# Designing a minibinder against a Shewanella TlpA family protein

The binder covers a largely hydrophobic surface near the N-terminus of its target, a TlpA family protein disulfide reductase from Shewanella. A helical stretch and the loop after it present alanine, isoleucine, methionine and leucine side chains, with a few charged groups among them.

Target sequence: MLSKWPNGLKKIKPNASFVAISAATEIAFFMRNDLMILTGYLSADTLKTLADFNPFYKEYQVDKSTLLPLLEDPSSLEIVVIVGTWCPDCHREIAHFIKIIEALAHPAIEVVYLGVDRDKQDPENLSRDYDFERIPTFIIKQGNIELGRIIESPTLSLEKDLVKILPT

The starting design is a three-helix minibinder of 79 residues: SMALENGLYSLLDFFEEELEKYDFENMSEEEGKRILLRIVREMREMIEEVREFFSERDVRILFRFVDRVERLVRKFFPQ

Predicted complex (target, then binder):
């Protein structure tokens, strides 16, 4: 008795999919929010030219006199810098650090910048080996020996903290 | 060389412009997947056309960004 439909059967869109619109929407949202989350190996030139870093780089005045012990030390150093390009503390401290390294111009100091995401991870697990909790983290090494760290911000200044970590 | 940030925004602008061409609400899952993966392929082609203007490290970052986009596409369409 009630099997008749008004105006025939209800029209159903064949193959219509909520998944396609959800994917397009979610991916656009991801791209807009995460495009400036750079992970893995980064260069100083890339970092210092980013819009969030560049003003801090330009304004910083390097304390060259404090750096003198580093300039006079012929020892090789490696500094591993864990950076989040999304992190305000990194914008300031990494930009300052880059300018300090440029002012040093020390041929025996090698710097490696490792970008991490908001979970403090990178897709190639490069940063996992360094056992850090906060960013930025500056890890000063000589060979396979860690000499010290600067975590989040310096105690006195980047220049003074770096010099305090100096090898013997 | 060109600023990496400009390259990333160009990829975003391209993706958004391509999405505006299609009515995803009224297409099948299979058609949606095909379109999104084509857009990803075209983003890679864009990078190849301009790679000489970037450092090798920055080119790697551009491709990694597109790889993250592709992983999201495939996450929504696992079959």
């Amino acid at each position: 008795m009630l099997s008749k439909w008004p105006n025939g059967l209800k029209k159903i869109k064949p193959n219509a999919s909520f998944v396609a619109i959800s994917a397009a929407t979610e991916i656009a949202f991801f791209m807009r929010n995460d495009l400036m989350i750079l992970t893995g190996y980064l260069s100083a030139d890339t970092l210092k030219t980013l819009a969030d870093f560049n003003p801090f780089y330009k304004e910083y005045q390097v304390d060259k006199s404090t750096l003198l012990p580093l300039l006079e030390d012929p020892s090789s150093l490696e500094i591993v810098v864990i950076v989040g390009t999304w992190c305000p503390d990194c914008h300031r401290e990494i930009a300052h650090f880059i300018k300090i390294i440029e002012a040093l111009a020390h041929p025996a100091i090698e710097v490696v910048y490792l970008g991490v995401d908001r979970d403090k991870q990178d897709p190639e697990n490069l940063s996992r080996d360094y056992d850090f909790e906060r960013i930025p983290t500056f890890i000063i090494k000589q060979g396979n020996i860690e000499l010290g760290r600067i975590i989040e911000s310096p105690t006195l200044s980047l220049e003074k903290d770096l010099v305090k970590i100096l090898p013997t | 060389s060109m600023a990496l940030e400009n390259g990333l925004y160009s990829l975003l602008d391209f993706f958004e412009e391509e999405l505006e061409k299609y009515d995803f609400e009224n297409m099948s899952e299979e058609e949606g997947k095909r379109i999104l993966l084509r857009i990803v392929r075209e983003m890679r082609e864009m990078i190849e056309e301009v790679r000489e203007f970037f450092s090798e490290r920055d080119v790697r970052i551009l491709f990694r960004f597109v790889d993250r986009v592709e992983r999201l596409v495939r996450k929504f369409f696992p079959q």

Binder helices 1 and 3 lie against this surface, while the loop after helix 1 reaches target Ser17, Ala20 and Ile21. All structures and outcomes here come from computational prediction, with nothing measured in a laboratory. Each mutant is made from the best design so far, called the parent, and compared with it. Replacements always refer to the binder.

1. What happens when L11M in helix 1 is combined with D58Q in helix 3? The pair is predicted to be very harmful. In the parent, Leu11 only grazes target Met31, while Asp58 forms a hydrogen bond with target Thr46. Glutamine is longer than aspartate and uncharged, so it may fit that bond poorly. However, the mutant cannot be placed reliably on the target, and neither replacement can be singled out.

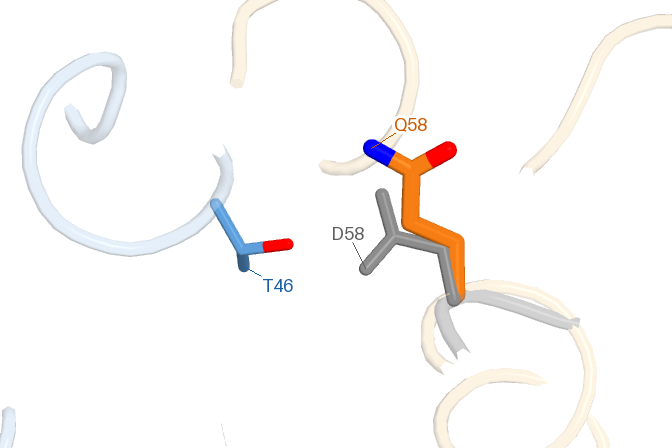
D58Q is overlaid on the parent's pose, with the old side chain in gray, the new one in orange and target Thr46 in blue. Each close-up shows one of several predicted models, with close polar atoms joined by dashes; the text goes by what most predictions agree on, which may be fewer bonds.

2. How does the binder fare with F15I in helix 1 and F76L in helix 3? The predicted harm is large. The parent's Phe15 rests against target Ile27, Ala28 and Met31, and its Phe76 against target Ser22, Ala23 and Glu26. Both replacements stay hydrophobic but give up a broad, flat ring. No convincing complex emerges, which suggests that size or shape matters at one or both sites.

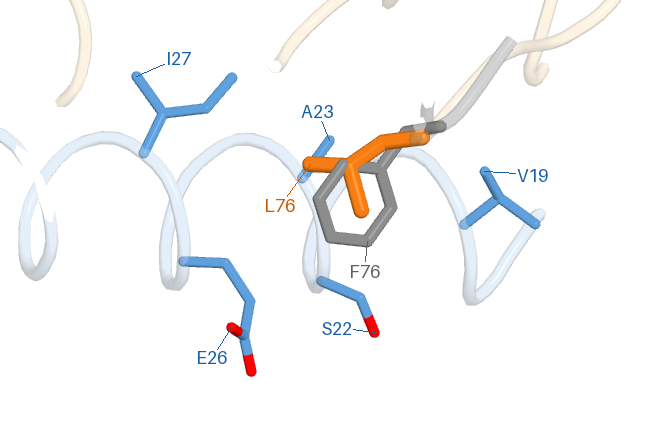
F76L is shown on the parent's pose with target Val19, Ser22, Ala23, Glu26 and Ile27.

3. What follows from L12V and F15W in helix 1, together with E29D in helix 2? This mutant is predicted to be strongly harmful, and its position on the target is uncertain. Binder Leu12 normally meets target Met31, Arg32 and Leu35, whereas binder Glu29 only brushes target Ser17. Valine may fall short of leucine's partners, and tryptophan may be too bulky for the space beside target Ala28.

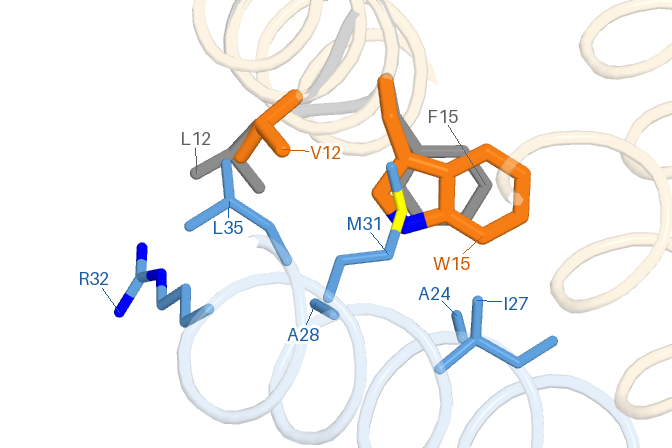
F15W and L12V appear on the parent's pose near target Ile27, Ala28, Met31, Arg32 and Leu35.

4. Do S28L, in the loop after helix 1, and F65Y, in helix 3, help or hurt? They are predicted to be harmful. Binder Ser28 lightly touches target Asn15 and Ala20, and the leucine finds no lasting partner. Binder Tyr65 lies against target Met31 and Leu35 just as the phenylalanine does, so the contacts do not clearly explain the decline. An exposed leucine and a hydroxyl among nonpolar neighbors are both possible costs.

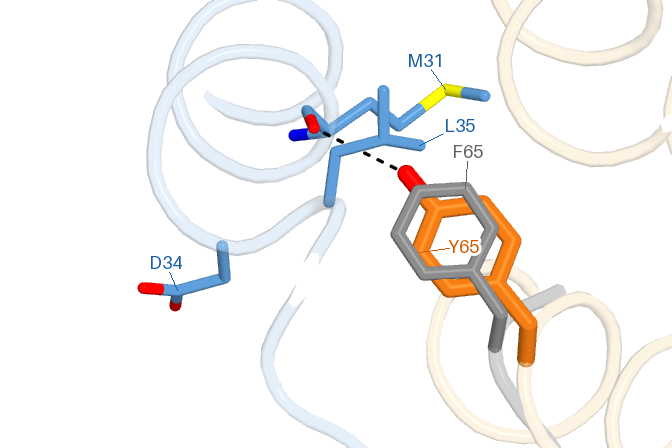
F65Y is shown beside target Met31, Asp34 and Leu35.

5. What is the effect of F53E in helix 2 with D58E and F76A in helix 3? The prediction is one of severe harm, with no dependable binding arrangement. Binder Phe53 has no regular target partner, so a charge there might act through the binder's own fold. Glutamate keeps the charge of binder Asp58 but may overshoot target Thr46, and alanine removes the ring that covers target Ser22 and Ala23.

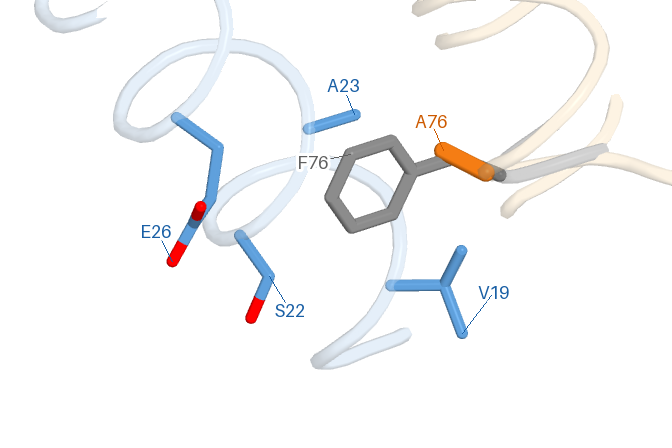
F76A is laid onto the parent's pose beside target Val19, Ser22, Ala23 and Glu26.

6. What comes of making F65A and F76W, both in helix 3? The pair is predicted to be helpful, and this mutant replaces the starting design as the parent. Binder Trp76 keeps the packing against target Ser22, Ala23 and Glu26 and adds a hydrogen bond to that glutamate, something an indole NH can offer and a phenyl ring cannot. Binder Ala65 gives up target Met31 and only skims Leu35. Elsewhere, binder Lys75 gains a salt bridge to target Glu26, Val69 reaches target Phe30, and Glu5 settles against target Ala51. In exchange, binder Arg68 loses its salt bridge to target Asp34, Tyr9 leaves target Leu35, and Phe77 leaves target Ala20. The new polar bonds plausibly contribute, but the two replacements share the credit.

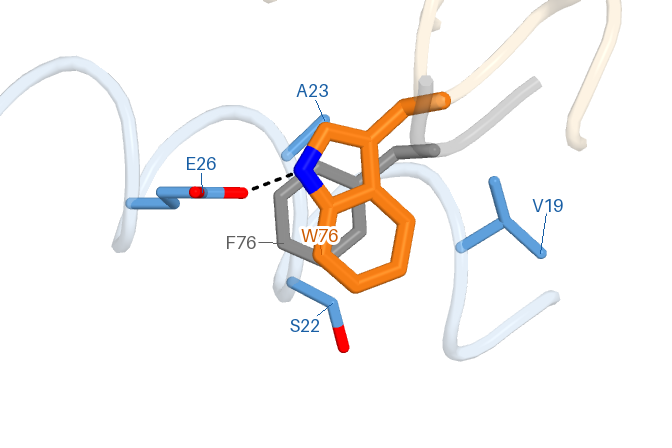
F76W is shown with target Val19, Ser22, Ala23 and Glu26.

7. How do F15N in helix 1 and L36I in helix 2 affect the design? Together they are predicted to be very harmful, leaving no trustworthy model of the complex. A small, polar asparagine would be a poor cover for target Ile27, Ala28 and Met31. Binder Leu36 makes only glancing contact with target Ala23, Ala24 and Ile27, though isoleucine branches closer to the backbone and could also disturb the packing.

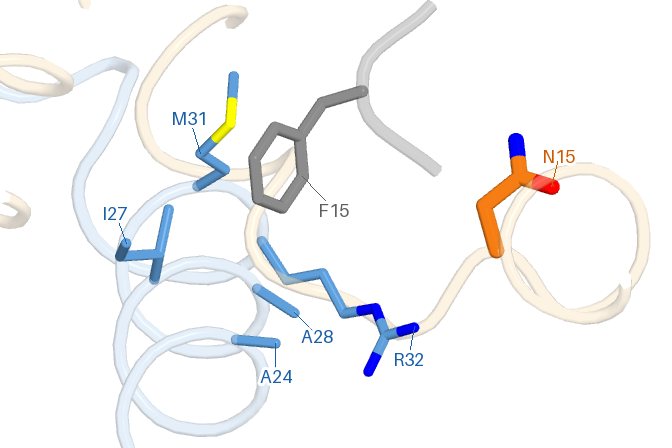
F15N is set on the parent's pose among target Ala24, Ile27, Ala28, Met31 and Arg32.

8. What does Y9V in helix 1 do alongside F24L in the following loop? The combination is predicted to be harmful. Binder Tyr9 leans on target Met36, a contact that valine fails to keep. Binder Leu24 still meets target Ala20 and Ile21 but lacks the phenylalanine's contact with target Ala24. Binder Met27 also loses target Ala20, and Val73 loses target Ile27, although Phe77 regains target Ala20. Thinner hydrophobic coverage is a likely explanation.

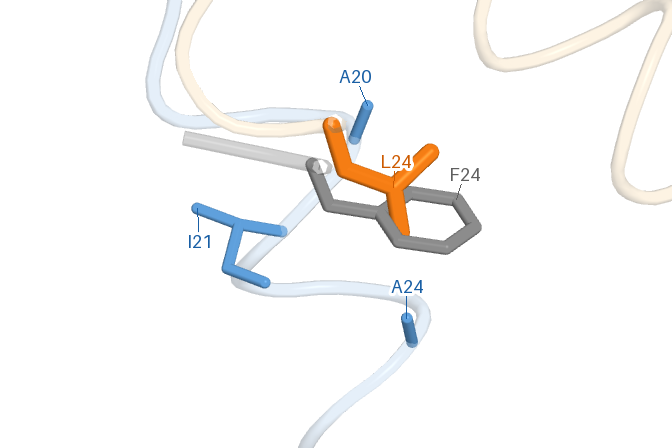
F24L is shown next to target Ala20, Ile21 and Ala24.

9. Where do F15M in helix 1 and E29S in helix 2 leave the design? They are predicted to be highly harmful, and the binder's placement becomes unclear. In this parent Glu29 lies against target Val19, which serine may be too short to reach. Methionine is nonpolar but flexible, and may not reproduce the rigid face that binder Phe15 presents to target Ile27, Ala28 and Met31.

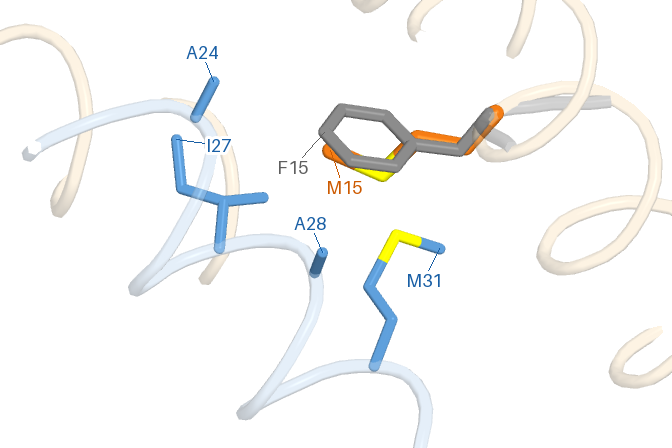
F15M is overlaid on the parent's pose with target Ala24, Ile27, Ala28 and Met31.

10. What results from E5D in helix 1, I61M in helix 3 and F77E in the C-terminal tail? Substantial harm is predicted, with no reliable complex to inspect. The parent's Glu5 lies along target Met36, Leu50 and Ala51 and hydrogen bonds to that alanine's backbone, a reach that aspartate may lack. Methionine changes the shape facing target Leu42. Glutamate in place of binder Phe77 would bring a charge to nonpolar target Val19 and Ala23.

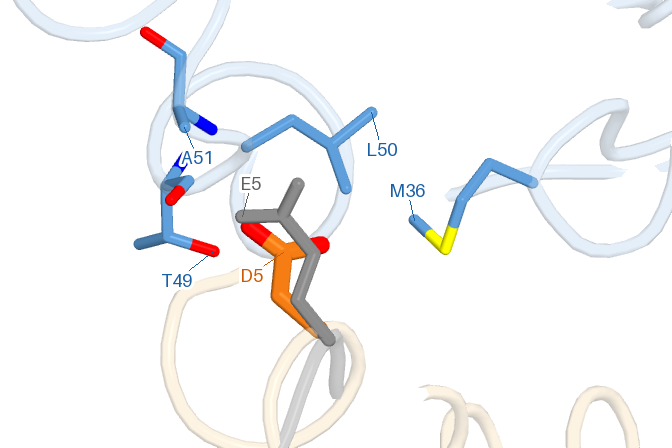
E5D appears on the parent's pose beside target Met36, Thr49, Leu50 and Ala51.

11. How does a mutant with L8R in helix 1, F24H in the next loop and K75R in helix 3 compare? These replacements are predicted to be very harmful, and no clear binding mode remains. Binder Leu8 covers target Leu35 and Met36, and binder Phe24 covers target Ala20, Ile21 and Ala24. Burying charged or polar groups on either patch is probably costly. K75R keeps the positive charge that pairs with target Glu26, but its own effect is unknown.

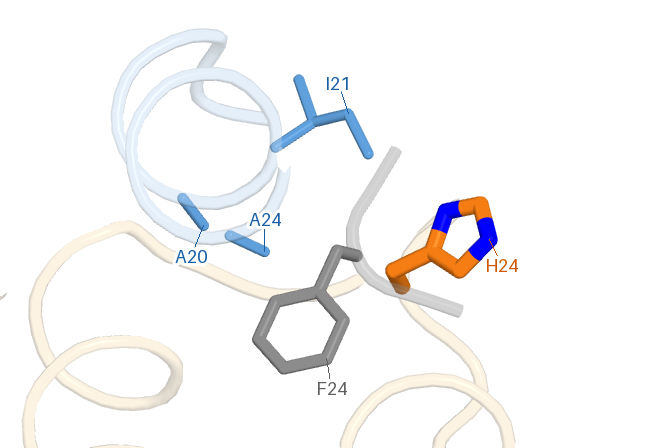
F24H is placed on the parent's pose near target Ala20, Ile21 and Ala24.

12. What if F15Y in helix 1 joins the loop replacements M27F and F77L? The set is predicted to be strongly harmful, with the binder's position unresolved. Tyrosine keeps the ring but brings a hydroxyl toward the nonpolar patch around target Ile27. Binder Met27 touches target Ala20 and shares a backbone hydrogen bond with target Ser17, which a bulkier side chain could disturb by shifting the loop. Leucine may also cover target Val19 and Ala23 less fully than phenylalanine.

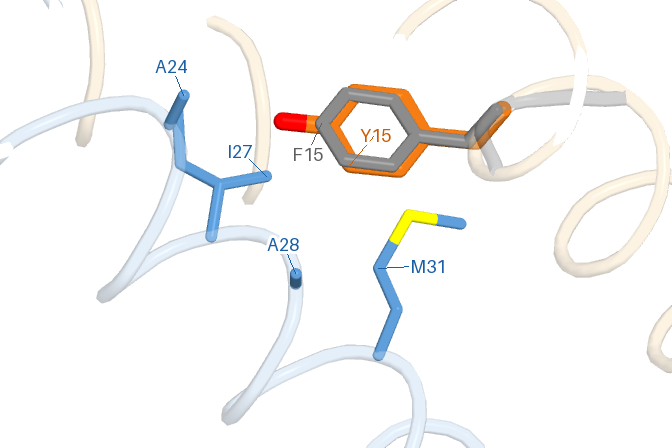
F15Y is drawn on the parent's pose with target Ala24, Ile27, Ala28 and Met31.

13. What is the outcome of L12E in helix 1 with D58L and A65S in helix 3? Predicted harm is severe, and the complex cannot be modelled with confidence. Glutamate would put a charge where binder Leu12 meets target Met31, while a leucine side chain cannot make binder Asp58's hydrogen bond to target Thr46. Serine adds polarity near target Leu35. Any of these mismatches could contribute.

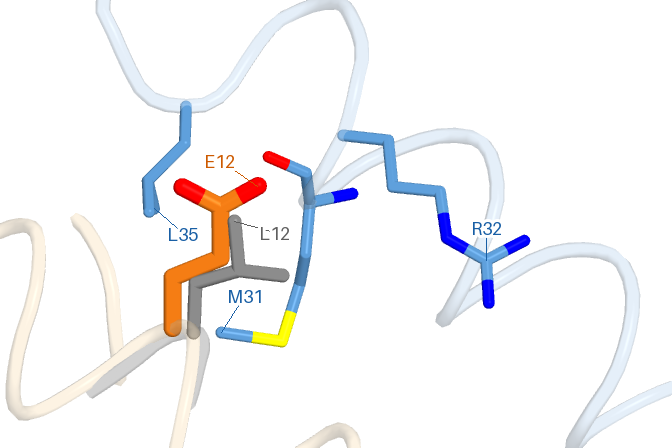
L12E is superimposed on the parent's pose beside target Met31, Arg32 and Leu35.

14. How does the design respond to R64W and V73I in helix 3? The pair is predicted to be very harmful and yields no settled fit. Binder Arg64 donates a hydrogen bond to the backbone of target Thr39, which a rigid tryptophan may be unable to reproduce. Isoleucine adds a carbon where binder Val73 already touches target Ile27, so crowding is another possibility.

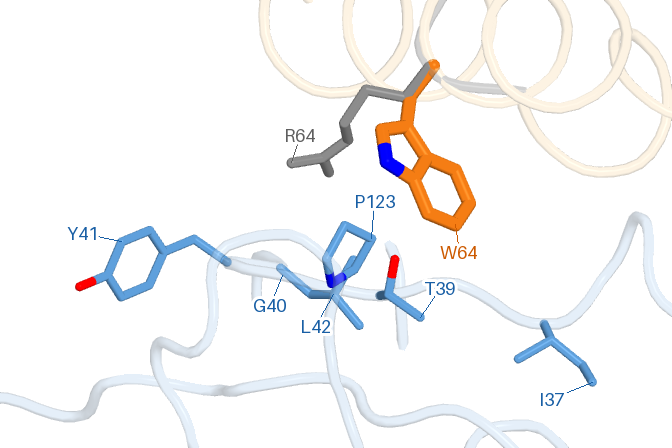
R64W is shown on the parent's pose near target Ile37, Thr39, Gly40, Tyr41, Leu42 and Pro123.

15. What do E5D, L8I and L12G, all in helix 1, do together? They are predicted to be highly harmful, with no credible placement on the target. Aspartate shortens the reach toward the backbone of target Ala51, and isoleucine reshapes the surface facing target Leu35 and Met36. Glycine removes the side chain that meets target Met31 and tends to destabilize helices, so this whole binding face may loosen.

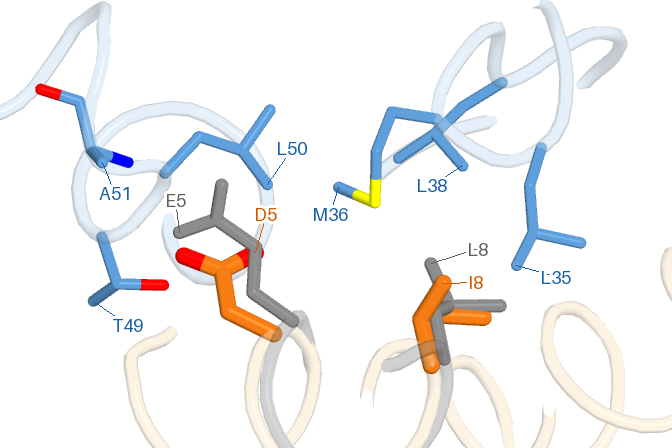
E5D and L8I are laid onto the parent's pose near target Leu35, Met36, Leu38, Leu50 and Ala51.

16. What happens with F15N in helix 1, R64A in helix 3 and F77L in the tail? The prediction is again one of great harm, and the new contacts cannot be determined. The binder gives up the rings facing target Met31 and Val19, along with the side chain bonded to target Thr39. These sites are spread across the interface, so several anchors may weaken at once.

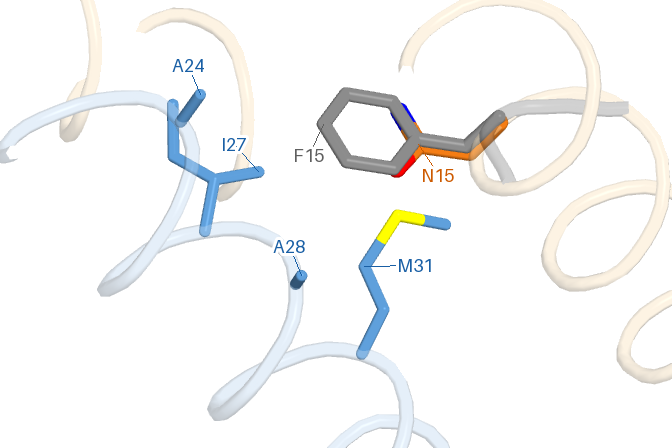
F15N appears on the parent's pose with target Ala24, Ile27, Ala28 and Met31.

17. How do E16D in helix 1, L36F in helix 2 and R68M in helix 3 turn out? They are predicted to be helpful, and all three are kept. Binder Phe36 rests fully against target Ala23, Ala24 and Ile27, which the leucine only grazes, and binder Asp16 preserves the salt bridge to target Arg32. Binder Met68 stays against target Phe30 but lacks arginine's hydrogen bond to the backbone of target Ile37. Packing on target Glu26 passes from binder Trp76 to Leu72, though the tryptophan's hydrogen bond remains. Binder Val69 loses target Met31, and Val73 loses target Ile27. Filling the space above the small alanines is a plausible source of the gain, but no mutant tests L36F alone.

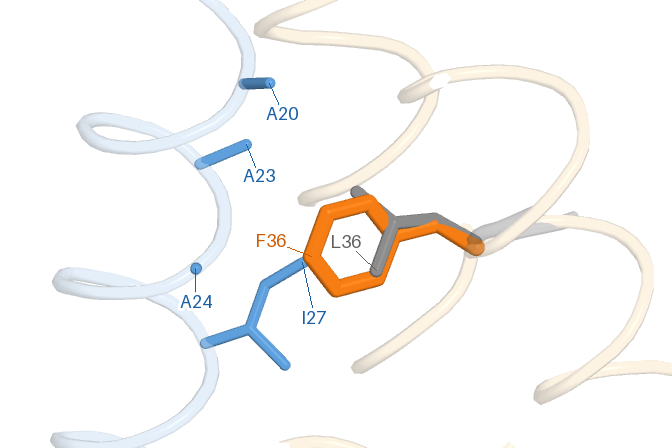
L36F is shown with target Ala20, Ala23, Ala24 and Ile27.

The best design overall is mutant 17, which carries E16D, L36F, F65A, R68M and F76W. It is predicted to be far better than the start, with a confidently modelled interface.

Final sequence: SMALENGLYSLLDFFDEELEKYDFENMSEEEGKRIFLRIVREMREMIEEVREFFSERDVRILFRAVDMVERLVRKWFPQ

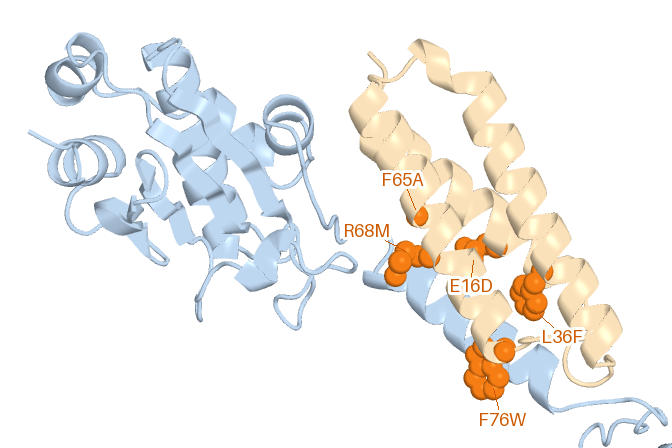
The final complex is shown with the target in pale blue, the binder in pale orange and the side chains that differ from the start as orange spheres.

For this target, the predictions favor aromatic side chains along the helical surface from Val19 to Met31. Binder Phe15 covers target Ile27, Ala28 and Met31, while binder Phe24, Phe36 and Phe77 cover the alanine-rich stretch before them. Binder Trp76 supplies both a ring and a hydrogen bond donor for target Glu26. Aliphatic side chains complete the packing: binder Leu8 on target Leu35 and Met36, Leu12 on target Met31, Ile61 on target Leu42, and Met68, Val69 and Leu72 on target Phe30. Alanine suffices at binder position 65, at least alongside Trp76.

Around this core, the favored design pairs binder Asp16 with target Arg32 and binder Lys75 with target Glu26. It also keeps hydrogen bonds from binder Glu5, Asp58 and Arg64 to target Ala51, Thr46 and Thr39, respectively. Because every mutant combines replacements, lessons about single positions remain inferences. The most consistent is to keep binder Phe15, since every mutant that replaces it fares far worse, even with another aromatic residue. The predictions also argue against shrinking the rings at binder positions 24, 76 and 77, placing charges on the hydrophobic patches, and changing the reach of the hydrogen-bonding side chains at binder positions 5, 58 and 64.